The starting design is a 125-residue nanobody (VHH) set against pyruvate ferredoxin oxidoreductase from a Rhodospirillaceae bacterium, possibly a single domain of that enzyme. Every structure and binding effect described here is computed rather than measured.

Target sequence: MELTEVRFAGSGGQGLILSARMLFRALSIEGKTAARSQGYEPTSRGGFCFSDVVAGQGDLDYPLSTSLDYLLALDQVGVAPSQHLLKKGALVIADGRLTPEPPTKNVDLYRAPLTDQAIAIGSIRVANIIGLGLMCGLGGICAKEALAKAIASETPKNFLELNLEALDVGFATVDELKAA

Starting nanobody: QVQLVESGGGSVQAGGSLRLSCAASGQTLSLKVMGWFRQAPGKEREGVAALQILPRRTYYADSVKGRFTVSLDNAKNTVYLQMNSLKPEDTALYYCAAADPGFGDFLSPSSYSYWGQGTQVTVSA

The two are predicted to dock like this:
């Protein structure tokens, strides 16, 4: 069985580590094996940040930097460091406002107004969760119910309602994109 | 509910080619993976090939790698199995399958919720 490799990429403060932790927790709730890694490019200043989740069966000791199946690009700064890792046919979700020049070559690209959607429901800080919901809804990595439980376990009480609404927005966007 | 209808089966001599089609209808927008399975008399149903729609990935049983190609016409909701260099051991009833979950062992029948009725492929020596 092949590994599934997911990157959340953007700038610091966009909740990249948190959204990867939510995905990791959701996979664990479903009984799936996953590993996480995170970091930034040593030569990057001004905010490149990423967090990766690798999922599959069996032993997942090795983070794979050469072979992404999924990329959530929340900011343009995340594109160049991630672009060479994309598999042919990878699912790429890019924020319409903050990622104006996403990867296009040999990928399935979805541009979505994640930042604008997050602002509309109350906070730019939940664009990562809208993106997580859209990614999981398009690719089916884990069920919405598992994501909701993971969000509840990883979210302070005063942000829970907003984070769950952000997840709903992400899944609702799947229906809109597939119907077009 | 999703309905799957296979076509394109038939008889060919060894070395020949066939193209199977599987048209999906109903609530197909939720589907994440489509696969081909086969069952010869007296044997267990086995995975042949699968196509994950997003991210786009293909999976093949070792016995068919290099000979079979799975593809999708998204506009027609139709998955194809191009079978080249056919061998007598490829003789079987071929089934199309589909599933909503986009994670799992896509060559395992247990990963799939929807099944077609099957189309017979017979390869003569």
């Amino acid at each position: 069985m092949e590994l599934t490799e997911v990157r959340f990429a953007g700038s610091g403060g966009q909740g990249l580590i948190l959204s990867a932790r939510m995905l990791f927790r959701a996979l664990s709730i479903e009984g799936k094996t996953a590993a996480r890694s995170q970091g930034y490019e040593p030569t990057s200043r001004g905010g490149f940040c990423f967090s990766d989740v690798v999922a599959g069966q069996g032993d997942l000791d090795y983070p794979l930097s050469t072979s992404l199946d999924y990329l959530l690009a929340l900011d343009q700064v995340g594109v160049a460091p991630s672009q060479h890792l994309l598999k042919k046919g990878a699912l790429v979700i890019a924020d319409g406002r903050l990622t104006p020049e996403p990867p296009t070559k040999n990928v399935d690209l979805y541009r979505a107004p994640l930042t604008d959607q997050a602002i509309a429901i109350g906070s730019i800080r939940v664009a990562n969760i809208i993106g997580l919901g859209l990614m999981c809804g398009l690719g089916g990595i884990c069920a919405k119910e598992a994501l909701a439980k993971a969000i509840a376990s990883e979210t302070p009480k005063n942000f829970l309602e907003l984070n769950l609404e952000a997840l709903d927005v992400g899944f609702a966007t799947v229906d809109e994109l597939k119907a077009a | 509910q999703v309905q799957l209808v296979e076509s394109g089966g038939g008889s060919v001599q060894a070395g020949g080619s066939l193209r199977l089609s599987c048209a999906a209808s109903g609530q197909t927008l939720s589907l994440k993976v489509m696969g081909w399975f086969r069952q010869a008399p007296g044997k267990e149903r086995e995975g042949v090939a699968a196509l994950q729609i997003l991210p786009r990935r293909t999976y093949y049983a070792d016995s068919v790698k290099g000979r079979f190609t799975v593809s999708l016409d998204n506009a027609k909701n139709t998955v194809y199995l191009q079978m080249n260099s056919l061998k007598p051991e490829d003789t079987a009833l071929y089934y199309c399958a589909a599933a909503d979950p986009g994670f799992g062992d896509f060559l395992s029948p247990s990963s799939y919720s929807y099944w077609g009725q099957g189309t017979q492929v017979t390869v003569s020596a």

Numbering runs sequentially along each chain and follows no antibody scheme. In the binder's CDR2, L54 lies against target L91, D108, Y110 and L138, P55 rests on target D69, Y70 and A90, and R56 pairs its backbone with that of target G89. Binder R57 forms salt bridges with target E2 and D69, and binder Y59 also touches E2. In CDR3, G102 makes a backbone hydrogen bond with target G140, while F103 sits among target T4, K32, A55, G56 and I141. CDR1 puts L29 against target K178 and the binder's own K32 along target L138 to G140. Each round mutates the best design so far, called the parent.

Round 1 tries L54I. Benchmarked against the parent, the variant ranks far lower for predicted binding. The leucine reaches target L91, D108, Y110 and L138, but with isoleucine the nanobody has no reliable placement. Moving the branch closer to the backbone may fit poorly in this setting, even though size and hydrophobicity are conserved.

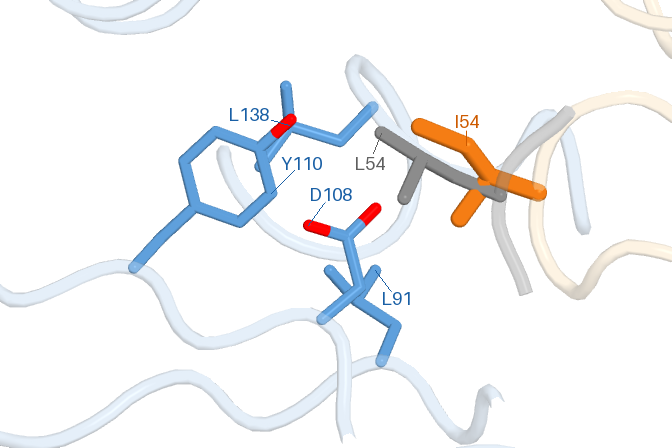
L54I near target L91, D108, Y110 and L138, with the old side chain gray, the new one orange and target residues blue, as in all close-ups. Here and below, any dashes link polar atoms that lie close in one sampled model; a bond that most other predictions lack is treated as absent in the text.

Round 2 introduces L31F, R56G, Y59F and G102N, and what we see is much looser predicted binding. In the parent, L31 has no lasting contact, Y59 touches target E2, and R56 and G102 bond through their backbones to target G89 and G140. The variant yields no dependable pose, and the four mutations cannot be told apart.

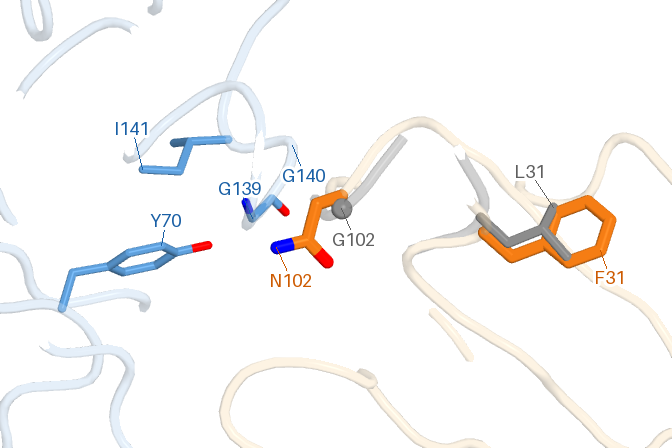
G102N and L31F, overlaid on the parent's pose, with target Y70, G139, G140 and I141.

Round 3 is R57Y. Relative to the parent, it makes the nanobody a far poorer predicted binder. The arginine pairs with target E2 and D69 and hydrogen-bonds to the backbone of target L3. Tyrosine offers these acids no positive charge, which may be why the complex becomes uncertain.

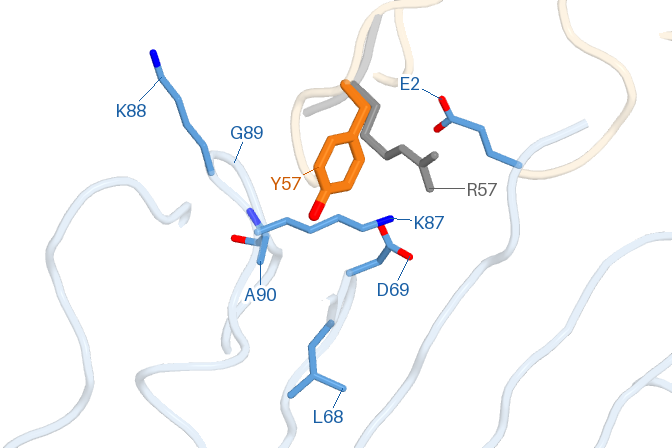
R57Y, overlaid on the parent's pose, near target E2, D69 and K87.

Round 4 sets K32R, P55I, R56S and D105L against the parent: much weaker predicted binding. Three of these positions hold contacts, binder K32 with target L138 to G140, P55 with the surface around target Y70, and R56 with target G89, while D105 has no steady partner. No trustworthy pose remains to show which change matters.

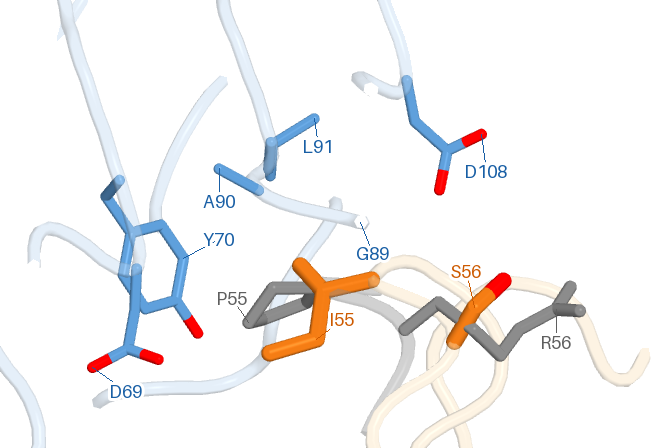
P55I and R56S, overlaid on the parent's pose, near target D69, Y70, G89 and A90.

Round 5 brings P101R in CDR3, and the prediction, in short, is much better. The proline only grazes target G140. The arginine forms a salt bridge with target E30, hydrogen-bonds to the backbones of target G140 and I141, and lies along target I141 and C142. Its length and charged tip probably let it use surface that proline cannot reach. P101R is carried forward.

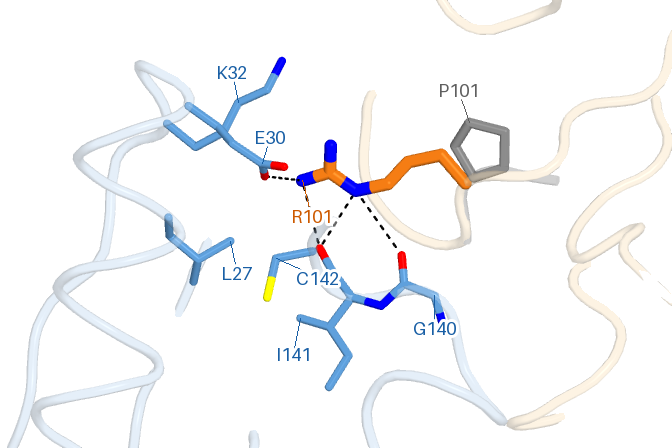
P101R with target L27, E30, K32, G140, I141 and C142.

Round 6 combines L54P, Y59F, G102N and D105S. Benchmarked against the new parent, the variant ranks far lower for predicted binding. Beforehand, L54 touches target D108 and Y110, Y59 touches target E2, G102 bonds to target G140, and D105 skims target Q57. Afterward the binder cannot be placed with confidence. Proline or the loss of glycine could distort a loop, but neither is isolated here.

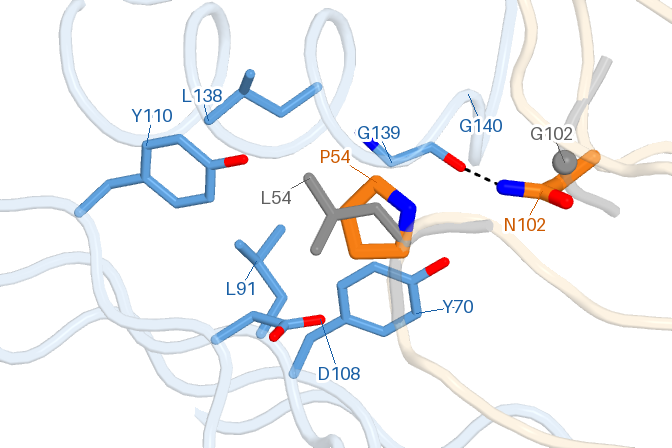
L54P and G102N near target L91, D108, Y110 and G140.

Round 7 introduces L54I again, now alongside R101, and we see much looser predicted binding. This time there is a pose to read: the isoleucine touches target L91 in place of D108 and Y110, and binder R57 stops packing against target D69. The altered branching seems to disturb CDR2 beyond the mutated site.

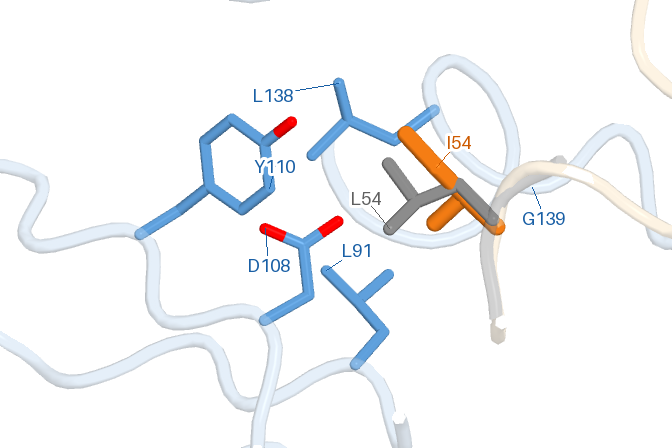
L54I with target L91, D108, Y110, L138 and G139.

Round 8 is G102I. Relative to the parent, it gives a far poorer predicted binder. The isoleucine gains contact with target G140 and I141, but the backbone hydrogen bond to G140 disappears, as does the packing of binder R57 against target D69. Glycine probably permits a close backbone approach that added bulk prevents.

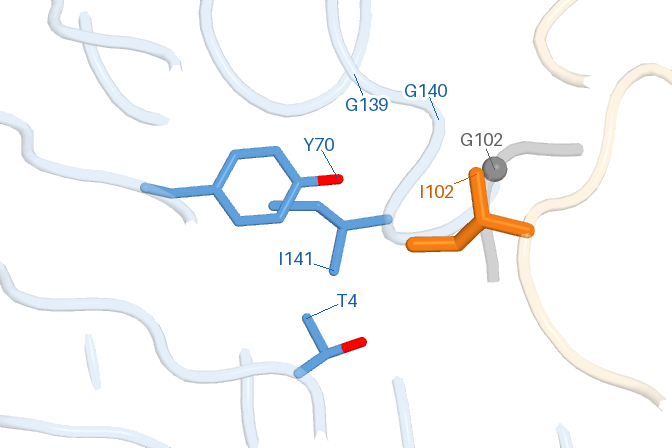
G102I with target T4, Y70, G139, G140 and I141.

Round 9, P55K versus the parent: far weaker in the prediction. The proline ring rests on target D69, Y70 and A90, whereas the lysine variant finds no convincing placement. A nearby acid is apparently not enough to make a long, positive side chain suit this spot.

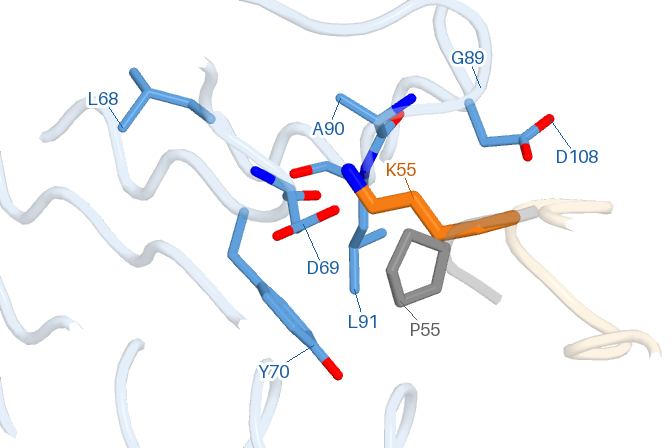
P55K, overlaid on the parent's pose, near target D69, Y70 and A90.

Round 10 makes R56P, G102H, F103L and D105Y, and the computed verdict is much worse. The mutations affect the residues bonded to the backbones of target G89 and G140, the ring lying against target I141, and a glancing contact with target Q57. With the resulting complex unresolved, no single cause can be assigned.

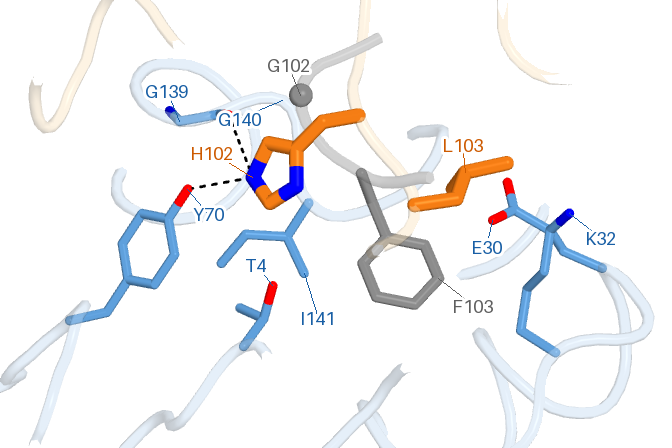
F103L and G102H near target T4, K32, G140 and I141.

Round 11 tries P55M. Benchmarked against the parent, it ranks far lower for predicted binding. Of the proline's partners, methionine keeps only target Y70, and the nanobody shifts. Binder L29 loses its hydrogen bond to target K178, binder K32 leaves target L138, and L54 leaves target D108. Together with the lysine result, this suggests that the compact, rigid proline helps seat the whole binder.

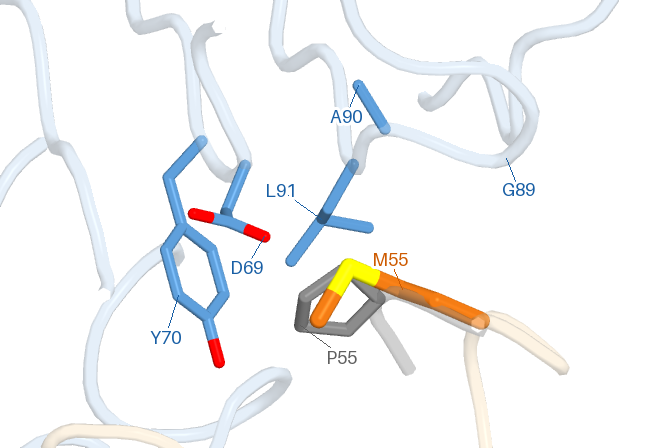
P55M with target D69, Y70, G89, A90 and L91.

Round 12 introduces F103L, and predicted binding holds about steady. Leucine keeps target T4, A55 and I141 while giving up target L27, K32 and G56, and binder R57 loses its packing against target D69. A smaller hydrophobic side chain seems sufficient here, so the aromatic ring looks dispensable. The parent keeps F103.

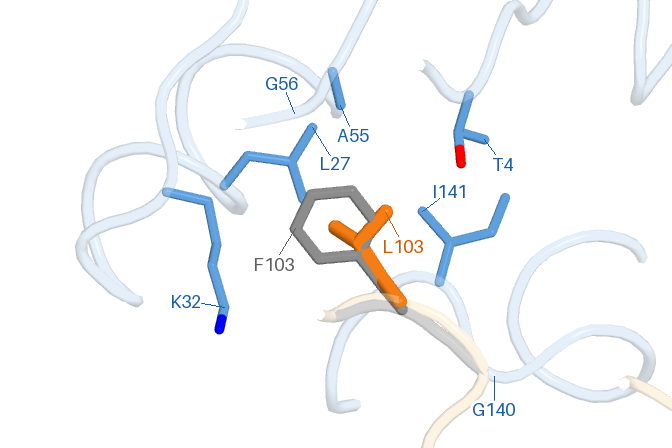
F103L near target T4, L27, K32, A55, G56 and I141.

Round 13 is F103Y. Relative to the parent, it makes a poorer predicted binder. The tyrosine hydrogen-bonds to the backbone of target G56 and reaches target Q57, but leaves target T4 and L27. Accommodating the hydroxyl may draw the ring out of its hydrophobic seat, at a cost the new bond does not repay.

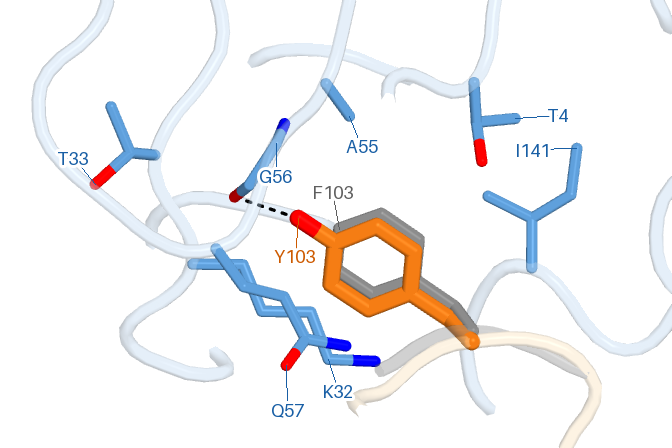
F103Y near target T4, K32, A55, G56, Q57 and I141.

Round 14 sets R57G, R101V, G102F and F103L against the parent: far weaker predicted binding. Both arginines go, and with them the charges that pair with target E2, D69 and E30, while the glycine beside target G140 becomes bulky. No credible pose emerges. Since F103L alone is tolerated, suspicion falls mainly on the other three.

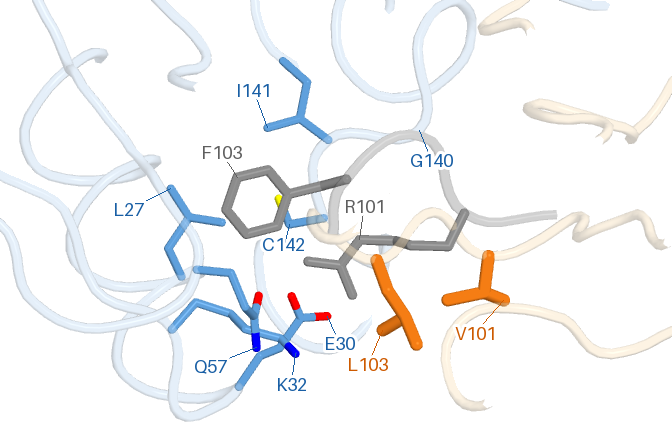
F103L and R101V, overlaid on the parent's pose, near target L27, E30, K32 and I141.

Round 15 brings R57M, and the prediction is, in brief, much worse. Methionine is long and flexible like arginine but cannot replace its salt bridges to target E2 and D69 or its side-chain hydrogen bonding. As with tyrosine, the placement becomes unreliable, which points to the charged tip as the important part.

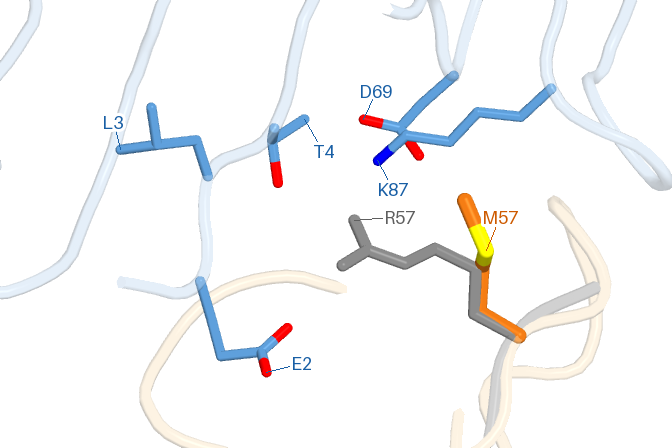
R57M, overlaid on the parent's pose, with target E2, L3, T4, D69 and K87.

Round 16 tries Y59F alone. Benchmarked against the parent, it ranks higher for predicted binding. The ring still lies against target E2 without its hydroxyl, while binder R57 trades its salt bridge with E2 for a hydrogen bond to target T4. These contacts do not clearly explain the gain. Y59F is carried forward, and its presence in rounds 2 and 6 shows how a losing combination can hide a useful mutation.

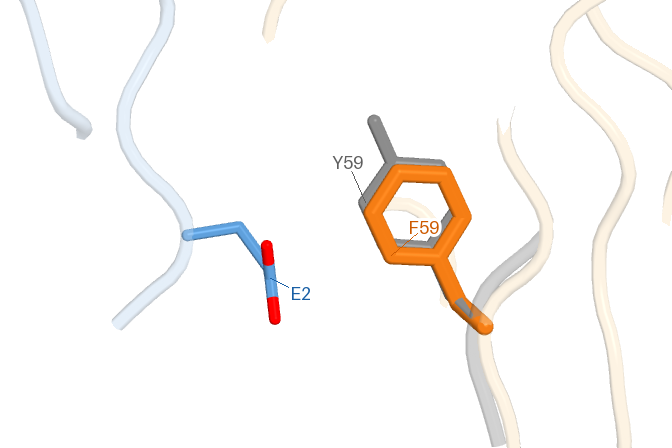
Y59F beside target E2.

Round 17 introduces K32S, L54I, F103I and G104Y, and we see tighter predicted binding. Where G104 only brushes target Q57, the tyrosine lies against target K32, A55, G56 and Q57 and hydrogen-bonds to both the backbone and side chain of target T33. I103 keeps target T4, K32 and I141 and adds a backbone hydrogen bond to T4. Binder S32 makes little contact but removes a positive charge near target K178, and I54 retains target L91 and L138.

Elsewhere, binder Q52 gains a hydrogen bond to target Y70, and R101 exchanges its bonds to the target backbone for packing against target G140 and A143. The tyrosine's new contacts and the relief of charge repulsion are plausible contributors, though neither is isolated. L54I, damaging twice on its own, is accommodated in this company. All four mutations pass into the parent.

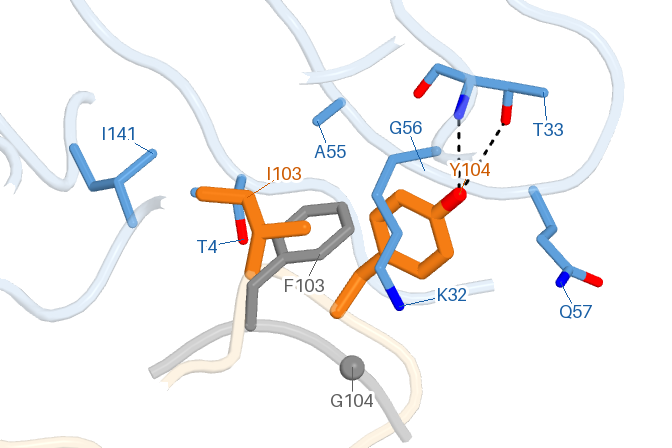
F103I and G104Y with target T4, K32, T33, A55, G56, Q57 and I141.

Round 18 combines S30Q, R57I, F59M and I103T. Relative to the parent, they make a far poorer predicted binder. The salt bridge from R57 to target D69 is removed, as is the ring against target E2, and the side chain facing target I141 turns polar; S30 has only a faint contact with target K178 to lose. The variant has no reliable pose. Losing R57 fits the earlier results, but the other mutations may contribute.

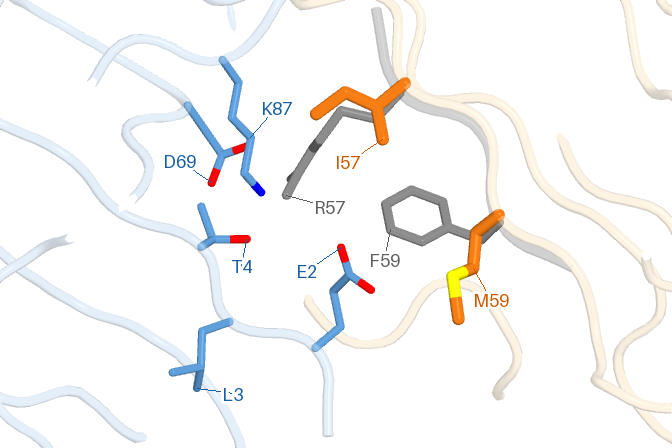
R57I and F59M, overlaid on the parent's pose, with target E2, L3, T4, D69 and K87.

The best design overall comes from round 17. It carries K32S, L54I, Y59F, P101R, F103I and G104Y, has a confidently modelled interface, and is predicted to bind far better than the start.

Final nanobody: QVQLVESGGGSVQAGGSLRLSCAASGQTLSLSVMGWFRQAPGKEREGVAALQIIPRRTFYADSVKGRFTVSLDNAKNTVYLQMNSLKPEDTALYYCAAADRGIYDFLSPSSYSYWGQGTQVTVSA

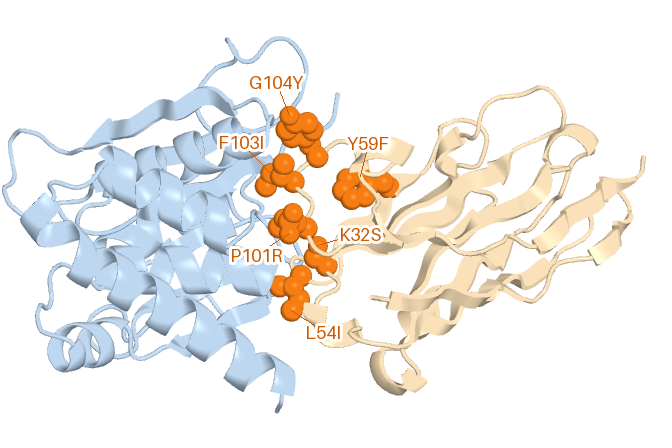
The whole final complex, with the target pale blue, the binder pale orange and the side chains that differ from the start as orange spheres.

Against this target, the predictions favor an interface carried by CDR2 and CDR3. In CDR2 they favor proline at 55 against target Y70 and A90, arginine at 57 paired with target D69, and phenylalanine over tyrosine at 59. Position 54 suits an aliphatic side chain near target L91 and L138, with leucine the safer choice and isoleucine succeeding only in combination.

In CDR3 they favor arginine at 101, along target G140 to A143, although its initial salt bridge with target E30 is absent from the final model. They also favor glycine at 102 for the backbone bond to target G140, and a nonpolar side chain at 103 against target T4 and I141. Tyrosine at 104, reaching target T33 and Q57, and serine at binder position 32 belong to the best combination but are untested alone. The changes to avoid, by these predictions, are an uncharged residue at 57, a long side chain at 55, bulk at 102 and a hydroxyl at 103.